# Covering an arginine-flanked hydrophobic strip on a phosphopantetheinyl transferase

## The surface being covered

The binder lies across a strip of small and greasy side chains on two target strands. A loop rich in proline, cysteine and glycine borders the strip on one side, and exposed arginines break it up. A short helical stretch with a phenylalanine and a glutamate forms another edge. The target is 4'-phosphopantetheinyl transferase from Nocardioides, possibly only one domain of it, and the binder is a 76-residue minibinder. Nothing here has been measured: structures and outcomes alike are computed, and the binding effects are estimates that await experiment.

Target sequence: MEREQLRALADAVFREEVGAVVVARLCPRCASGGHGRPVVRVASGRAPAVSVSYAPGLIAVAWSHEGPVGVDVEAAGPPVDGIDRREWTEVEAAFKAGGAVPLSALALPPAYVGTLAGGDDAQWRIAGPGAEPS

Starting binder sequence: DTIKFTADGEDYTLELKGPIGIPENVHRLLNDNTGEYYPAQAFYFEESNTLDILVAFDKEEEEGPITVYTIDADDV

The predicted pose of the binder on its target:
């Protein structure tokens, strides 16, 4: 499944789970609205913080109404450049959340590893062909 | 065209590169006090009569934090 298709799945999850009426992305390096960190806006009330991560065949989406949130997923496998993949997901998820928040291992299919950074209210969901057990 | 507003004690001028409400239209936000420019998007919400200005202040990070300013459309 192509990255654009996974991105559309992520947008659908935001609409379904948080009532997003806008899912925007802004990449300051490229000055582009076609990629970058997602931000959601809702018709009324306070929009939650969100985070998205992509791996082959999988998207992971996280949201929190009470604080910052980050998520990172990777394909499972041997270390890359001496870095354990699970440990890498901890670094990336924490970075996306802006630092000092609790980290939790995601319960994912065996082909993947991942971490959620966020408080007790943080929620997450996966989608894509890699999310199915068969 | 420009939209001017104040946020976080700073004066901003949003220089529009096209219609607002289109994610592909990335505008240029000037901090009038420092002279620095930032990429920004703008979305209008009719129900609340507000503009959301989405700004990427950390220009070196592809997935860096996005600041959202919500301003009353009557003030612009």
């Amino acid at each position: 499944m192509e990255r654009e298709q996974l991105r559309a799945l992520a947008d659908a999850v935001f609409r379904e789970e948080v009532g997003a009426v806008v899912v925007a992305r802004l990449c300051p390096r490229c000055a582009s609205g076609g990629h970058g960190r997602p931000v959601v806006r809702v018709a009324s009330g306070r929009a939650p913080a969100v985070s998205v991560s992509y791996a082959p065949g999988l998207i992971a989406v996280a949201w929190s109404h009470e604080g910052p949130v980050g998520v990172d997923v990777e394909a499972a496998g041997p270390p890359v450049d001496g870095i354990d993949r699970r440990e890498w997901t901890e670094v990336e998820a924490a970075f996306k959340a802006g630092g000092a928040v609790p980290l939790s291992a995601l319960a994912l299919p065996p082909a993947y590893v991942g971490t959620l950074a966020g408080g007790d209210d943080a929620q997450w969901r996966i989608a894509g062909p890699g999310a199915e057990p068969s | 065209d420009t939209i001017k507003f104040t946020a976080d004690g700073e004066d901003y001028t949003l220089e529009l590169k096209g219609p607002i409400g289109i994610p592909e239209n990335v505008h240029r936000l000037l901090n009038d006090n420092t002279g620095e420019y930032y990429p920004a998007q703008a979305f209008y919400f009719e129900e609340s009569n507000t503009l959301d200005i989405l700004v990427a202040f950390d220009k070196e990070e592809e997935e860096g934090p996005i600041t959202v300013y919500t301003i009353d459309a009557d003030d612009v």

In the starting model, the binder's V26, Q41, A56 and I66 all pack on the target's L26, and binder L54 and I66 reach target V39. Binder F43 and F45 cover target V22, while binder D52 forms a salt bridge with target R41. At the helical edge, binder E61 packs on target F95.

## The loop at 23 and 24, and its neighbors

The opening round makes one mutation, E24W, in a binder loop where E24 has no steady contact with the target. In the E24W variant, recognition of the target is predicted to improve over the starting design, so W24 is carried forward. W24 itself makes no steady contact either. Instead, neighboring P23 gains a backbone hydrogen bond with target G33, and the Q41 side chain now bonds to the backbone of A31 rather than R25. The benefit may therefore be indirect.

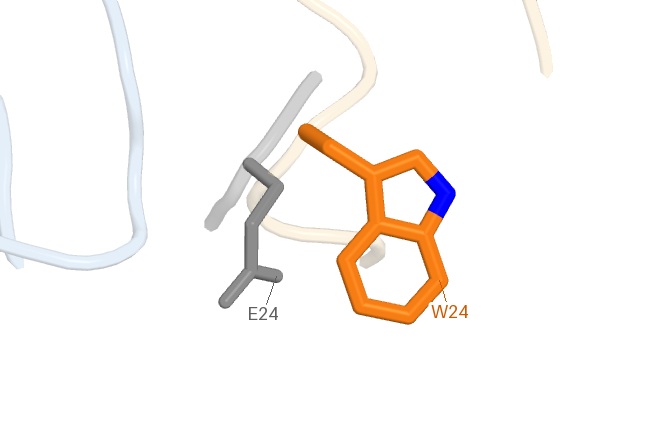
E24W, with the old side chain in gray, the new one in orange and the target in blue; no target residue is close enough to be drawn. Each close-up shows one of several predicted models, with close polar atoms joined by dashes; some don't hold up in repeat predictions, and the text doesn't count them.

The next round combines P23Y, A40L, K59R and E61L. In the parent sequence, P23 sits against target G33, A40 grazes L26 and A31, K59 grazes P28 and R29, and E61 packs on F95. After these four mutations, the binder is expected to show a loss in affinity relative to the parent sequence, which stands. Y23 adds contacts with target S32 and G34, and the other three positions touch what they touched before. But binder E62 loses its salt bridge with target R29, and G64 loses a backbone hydrogen bond to R37. Those losses may outweigh the tyrosine's gains, though no single mutation can be blamed.

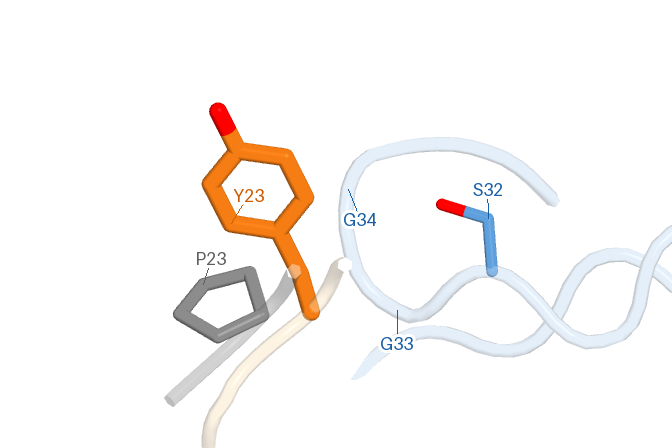
P23Y, shown with target residues S32, G33 and G34.

## The hydrophobic seam and the arginine beside it

I66L changes a loop residue that packs on target L26, R37 and V39. Per the model, binding after I66L moves sharply downward relative to the parent sequence, so I66 stays. The complex no longer settles into a pose that can be trusted, which leaves no new contacts to read. Leucine matches isoleucine in size and greasiness, so the difference probably lies in side-chain shape.

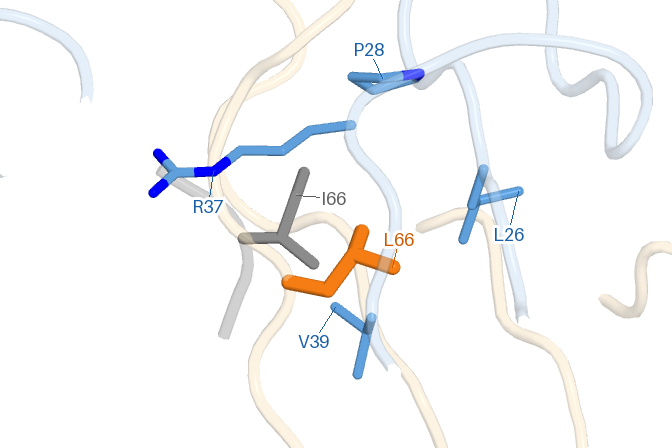
I66L, shown with target residues L26, P28, R37 and V39.

L54I is the reverse swap, on a binder strand where L54 packs on target A24, L26 and V39. Its effect on target engagement is predicted to be a large reduction relative to the parent sequence, and L54 is kept. Again the model offers no reliable placement. Size and polarity barely change, so shape is once more the likeliest explanation, though the contacts cannot confirm it.

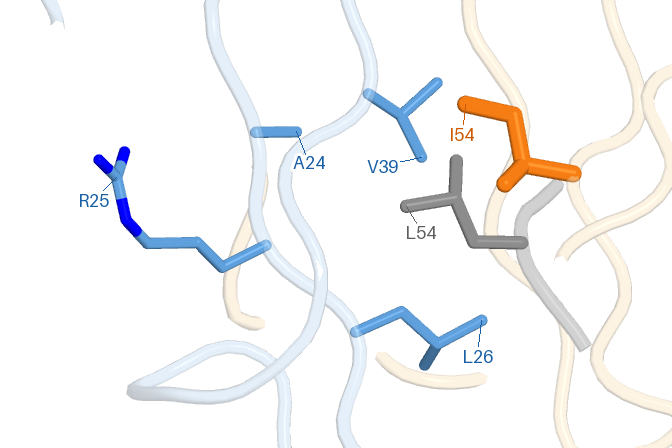
L54I, shown with target residues A24, R25, L26 and V39.

Four mutations follow together: W24E, D32E, Q41I and V68I. W24 and D32 have no steady target contact. Q41 packs on target L26, S32 and G33, and its side chain bonds to the backbone of A31; V68 packs on V39. The combination is predicted to render the binder far less sticky toward the target, and none of it is kept. With no dependable pose, the contacts cannot show which change does the damage.

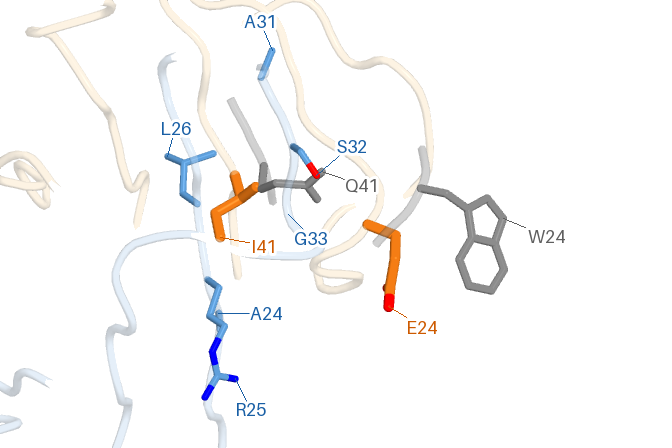
Q41I and W24E, shown with target residues A24, R25, L26, A31, S32 and G33.

The next set is F45Q, T50N, E62D and V68I. F45 packs on target V21 and R41, T50 hydrogen-bonds to R41, E62 pairs with R29 through a salt bridge, and V68 packs on V39. In this variant, recognition of the target is predicted to be much poorer than in the parent sequence, which remains in place. The interface cannot be placed with confidence. Glutamine gives up the aromatic ring at 45, a plausible contributor, but the other three changes are not separated from it.

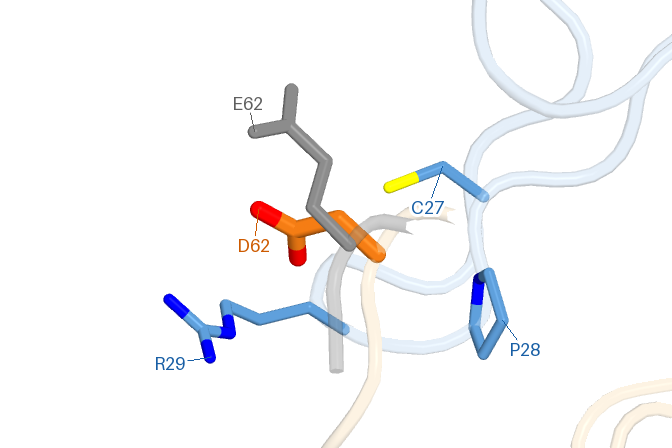
E62D, shown with target residues C27, P28 and R29.

Another foursome is F43W, F45Y, E47D and E63Q. F43 packs on target A24, F45 on V21 and R41, and E47 only grazes A43. E63 packs on F95 and K96 while its backbone bonds to R37. After these mutations, the binder is expected to show parity in affinity with the parent sequence, which is retained. W43 moves its packing to V22, Y45 keeps its old partners and adds V22, D47 loses its slight touch, and Q63 keeps every contact. Both aromatic positions stay aromatic, which may be why little changes.

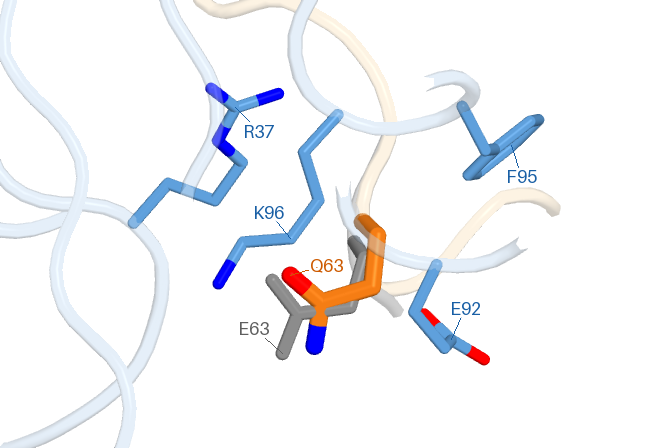
E63Q, shown with target residues R37, E92, F95 and K96.

V55I adds a single carbon to a strand residue that only brushes target L26. Per the model, binding after V55I moves far downward relative to the parent sequence, and V55 stays. No trustworthy pose remains. So small a contact does not explain so large an effect; perhaps there is simply no room for the extra bulk.

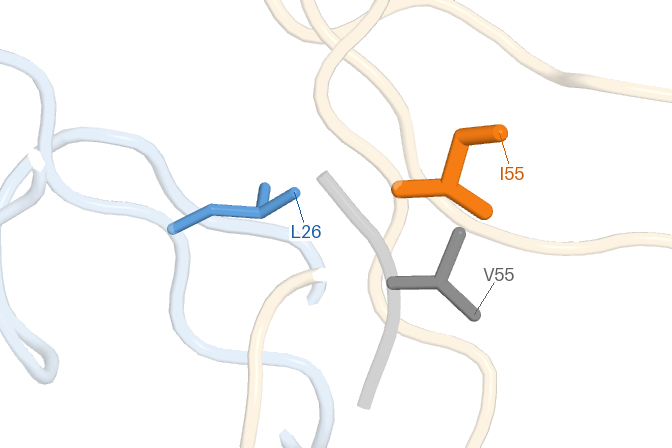
V55I, shown with target residue L26.

## Strand positions 40 to 52 and the outer loop

A40W puts a large aromatic where a small alanine grazes target L26 and A31. Its effect on target engagement is predicted to be a reduction relative to the parent sequence, so A40 stays. W40 still does no more than graze the same two residues. Meanwhile P23 loses its contacts with target G33 and V26 loses its packing on A31, so the added bulk may be disturbing its surroundings.

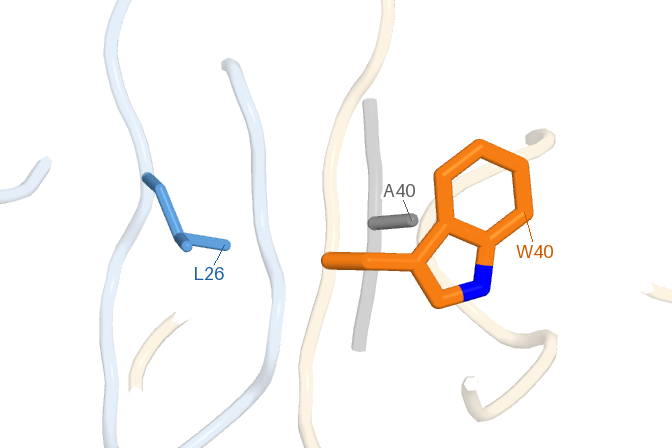
A40W, shown with target residue L26.

F43K exchanges an aromatic ring on target A24 for a positive charge. The lysine is predicted to render the binder less sticky toward the target, and F43 is kept. K43 actually packs on both V22 and A24, and L54 gains packing on R25, so contacts alone do not account for the loss. A likely reason is the added positive charge on a surface already rich in arginine.

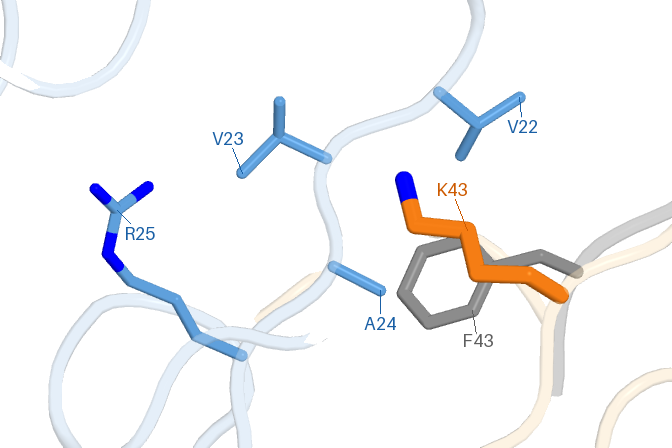
F43K, shown with target residues V22, V23, A24 and R25.

D58K reverses the charge of a loop residue that just reaches target P28. In the D58K variant, recognition of the target is predicted to equal that of the parent sequence, which is left unchanged. K58 makes the same faint contact, in keeping with a position at the margin of the interface.

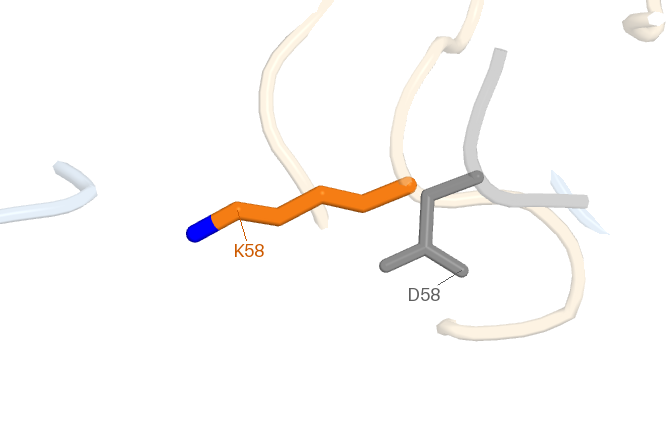
D58K; no target residue is close enough to be drawn.

Next come F45Y, L54F, V55I and E62T together. F45 packs on target V21 and R41, L54 on A24, L26 and V39, V55 brushes L26, and E62 holds its salt bridge with R29. After these mutations, the binder is expected to show a large loss in affinity relative to the parent sequence, and all four are dropped. No reliable pose survives. V55I was just as damaging alone, so it may be enough to explain the result; the other three remain unresolved.

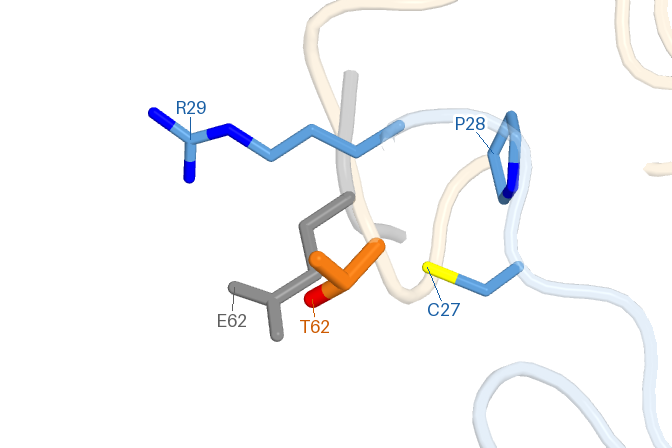
E62T, shown with target residues C27, P28 and R29.

F45N tests the aromatic position by itself, replacing the ring that packs on target V21 and R41. Per the model, binding after F45N moves steeply downward relative to the parent sequence, so F45 stays. The pose is lost. Asparagine is smaller and polar, and probably cannot fill the space the ring covers.

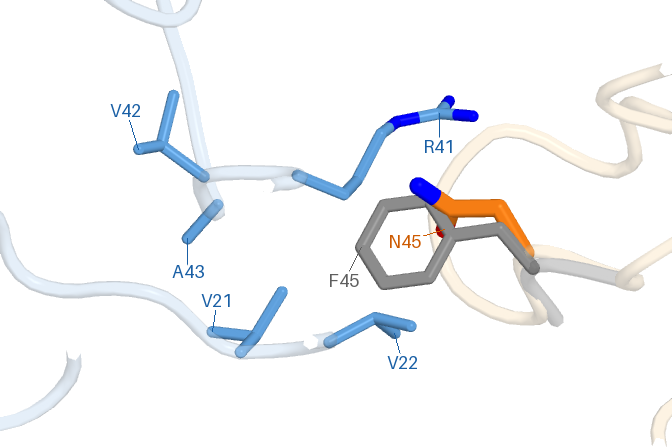
F45N, laid onto the earlier design's pose, shown with target residues V21, V22, R41, V42 and A43.

D52A removes the acid that forms a salt bridge with target R41. Its effect on target engagement is predicted to be a severe reduction relative to the parent sequence, and D52 is retained. The model finds no dependable placement. Alanine carries no charge to pair with the arginine, which is the probable cause.

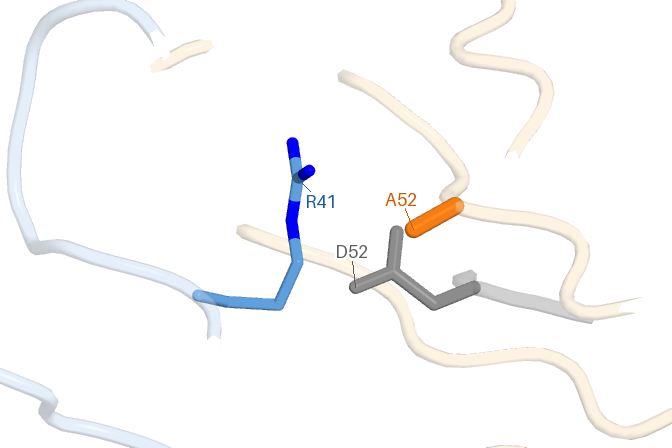
D52A, shown with target residue R41.

## The facing strands, the 61 to 63 loop, and positions 41 and 59

Here V26W, F43D, E61R and E63D arrive together. V26 packs on target A31, F43 on A24, and E61 on F95; E63 packs on F95 and K96, with a backbone hydrogen bond to R37. The set is predicted to render the binder stickier toward the target, and all four mutations join the parent sequence. W26 reaches S32 as well as A31, and R61 adds a salt bridge with E92 while still packing on F95. D43 merely grazes A24, and D63 keeps K96 but lies near the like-charged E92. The new charge pair at 61 probably helps, but the four contributions are not separated.

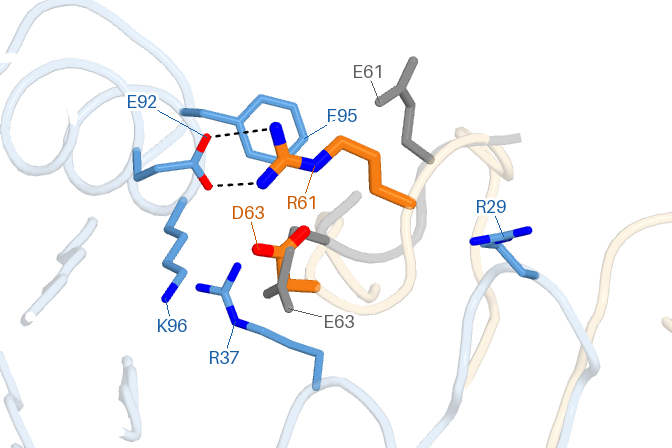
E63D and E61R, shown with target residues R29, R37, E92, F95 and K96.

Q41P replaces a side chain that packs on target L26, S32 and G33 and bonds to the backbone of A31. In the Q41P variant, recognition of the target is predicted to improve over the parent sequence, and P41 is carried forward. P41 keeps only L26, and the contacts of P23 with G33 disappear. The whole pose shifts, however: W24 now packs on A24 and V39, and I22 on R41. This new hydrophobic contact may repay what the glutamine gave up.

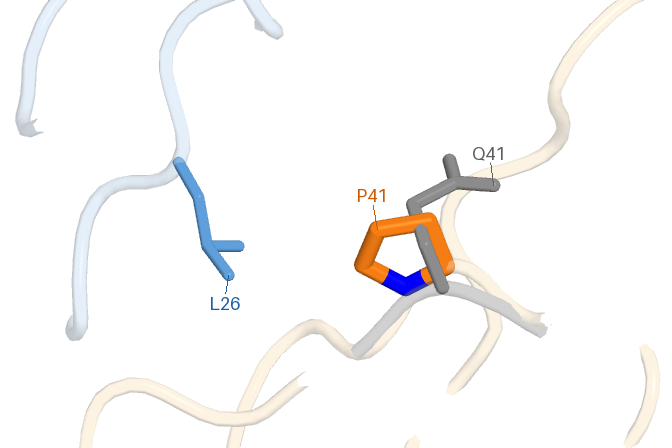
Q41P, with the old binder laid onto the new pose, shown with target residue L26.

K59R keeps the positive charge on a loop residue that packs on target P28 and R29 and makes a backbone hydrogen bond to R29. After K59R, the binder is expected to show a loss in affinity relative to the parent sequence, so K59 stays. The R59 side chain bonds to the backbone of P28 and R29, and W24 gains contacts with R25 and L26. Against that, W26 loses its packing on A24 and G33, and W24 its packing on A24. The balance is mixed, and the contacts do not settle the reason.

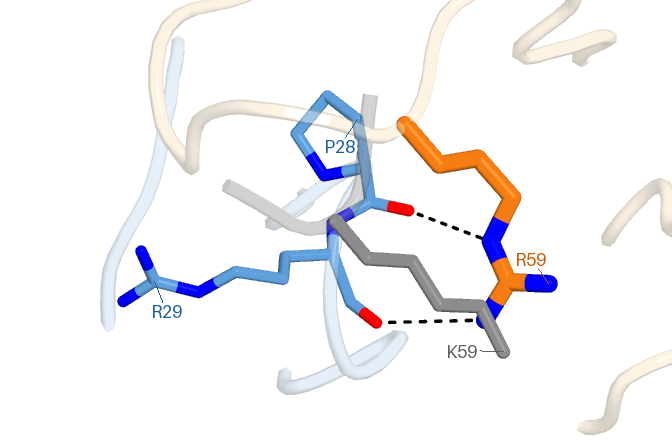
K59R, shown with target residues P28 and R29.

## The finished interface

The best design overall is the one reached with Q41P. It carries E24W, V26W, Q41P, F43D, E61R and E63D, and is predicted to bind far better than the starting design.

Final binder sequence: DTIKFTADGEDYTLELKGPIGIPWNWHRLLNDNTGEYYPAPADYFEESNTLDILVAFDKEREDGPITVYTIDADDV

In its modelled complex, W24 spans target V22, A24, V39, V40 and R41, and W26 packs on A24, A31 and G33. D43 now forms a salt bridge with R41, while D52 pairs with R46.

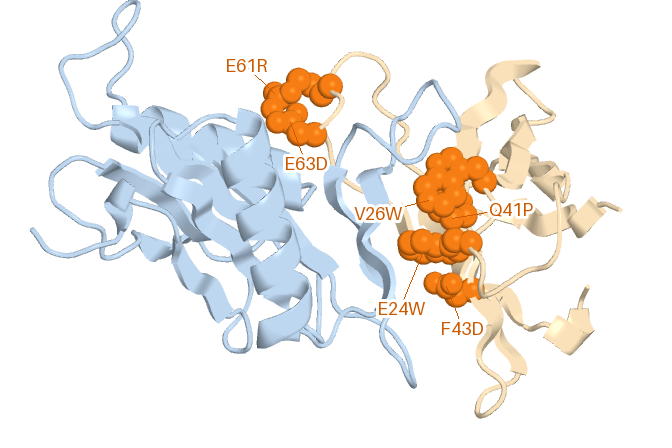
The whole final complex, target in pale blue and binder in pale orange, with side chains that differ from the start as orange spheres.

## What this target wants from a binder

The predictions favor a closely fitted hydrophobic center. Leucine at 54, isoleucine at 66 and valine at 55 each fail badly when changed alone, even to a near relative. Position 45 appears to need an aromatic ring: asparagine fails alone, while tyrosine is tolerated in one group and uninformative in another. Position 40 is best left small.

Around that center, the target's arginines favor acids on the binder. D52 looks essential, and at 43 aspartate belongs to an improving group whereas lysine hurts alone. At the helical edge, arginine at 61 can pair with target E92, though its share of the gain is unproven.

Tryptophan at 24 and proline at 41 are each supported by a single-mutation gain; tryptophan at 26 has only group support. Lysine is preferred over arginine at 59, and position 58 tolerates either charge. Changes at 50, 62 and 68 appear only in losing groups, so their own effects remain open. Above all, the predictions advise against reshaping the buried center, adding bulk at 40, or placing positive charge beside the arginines.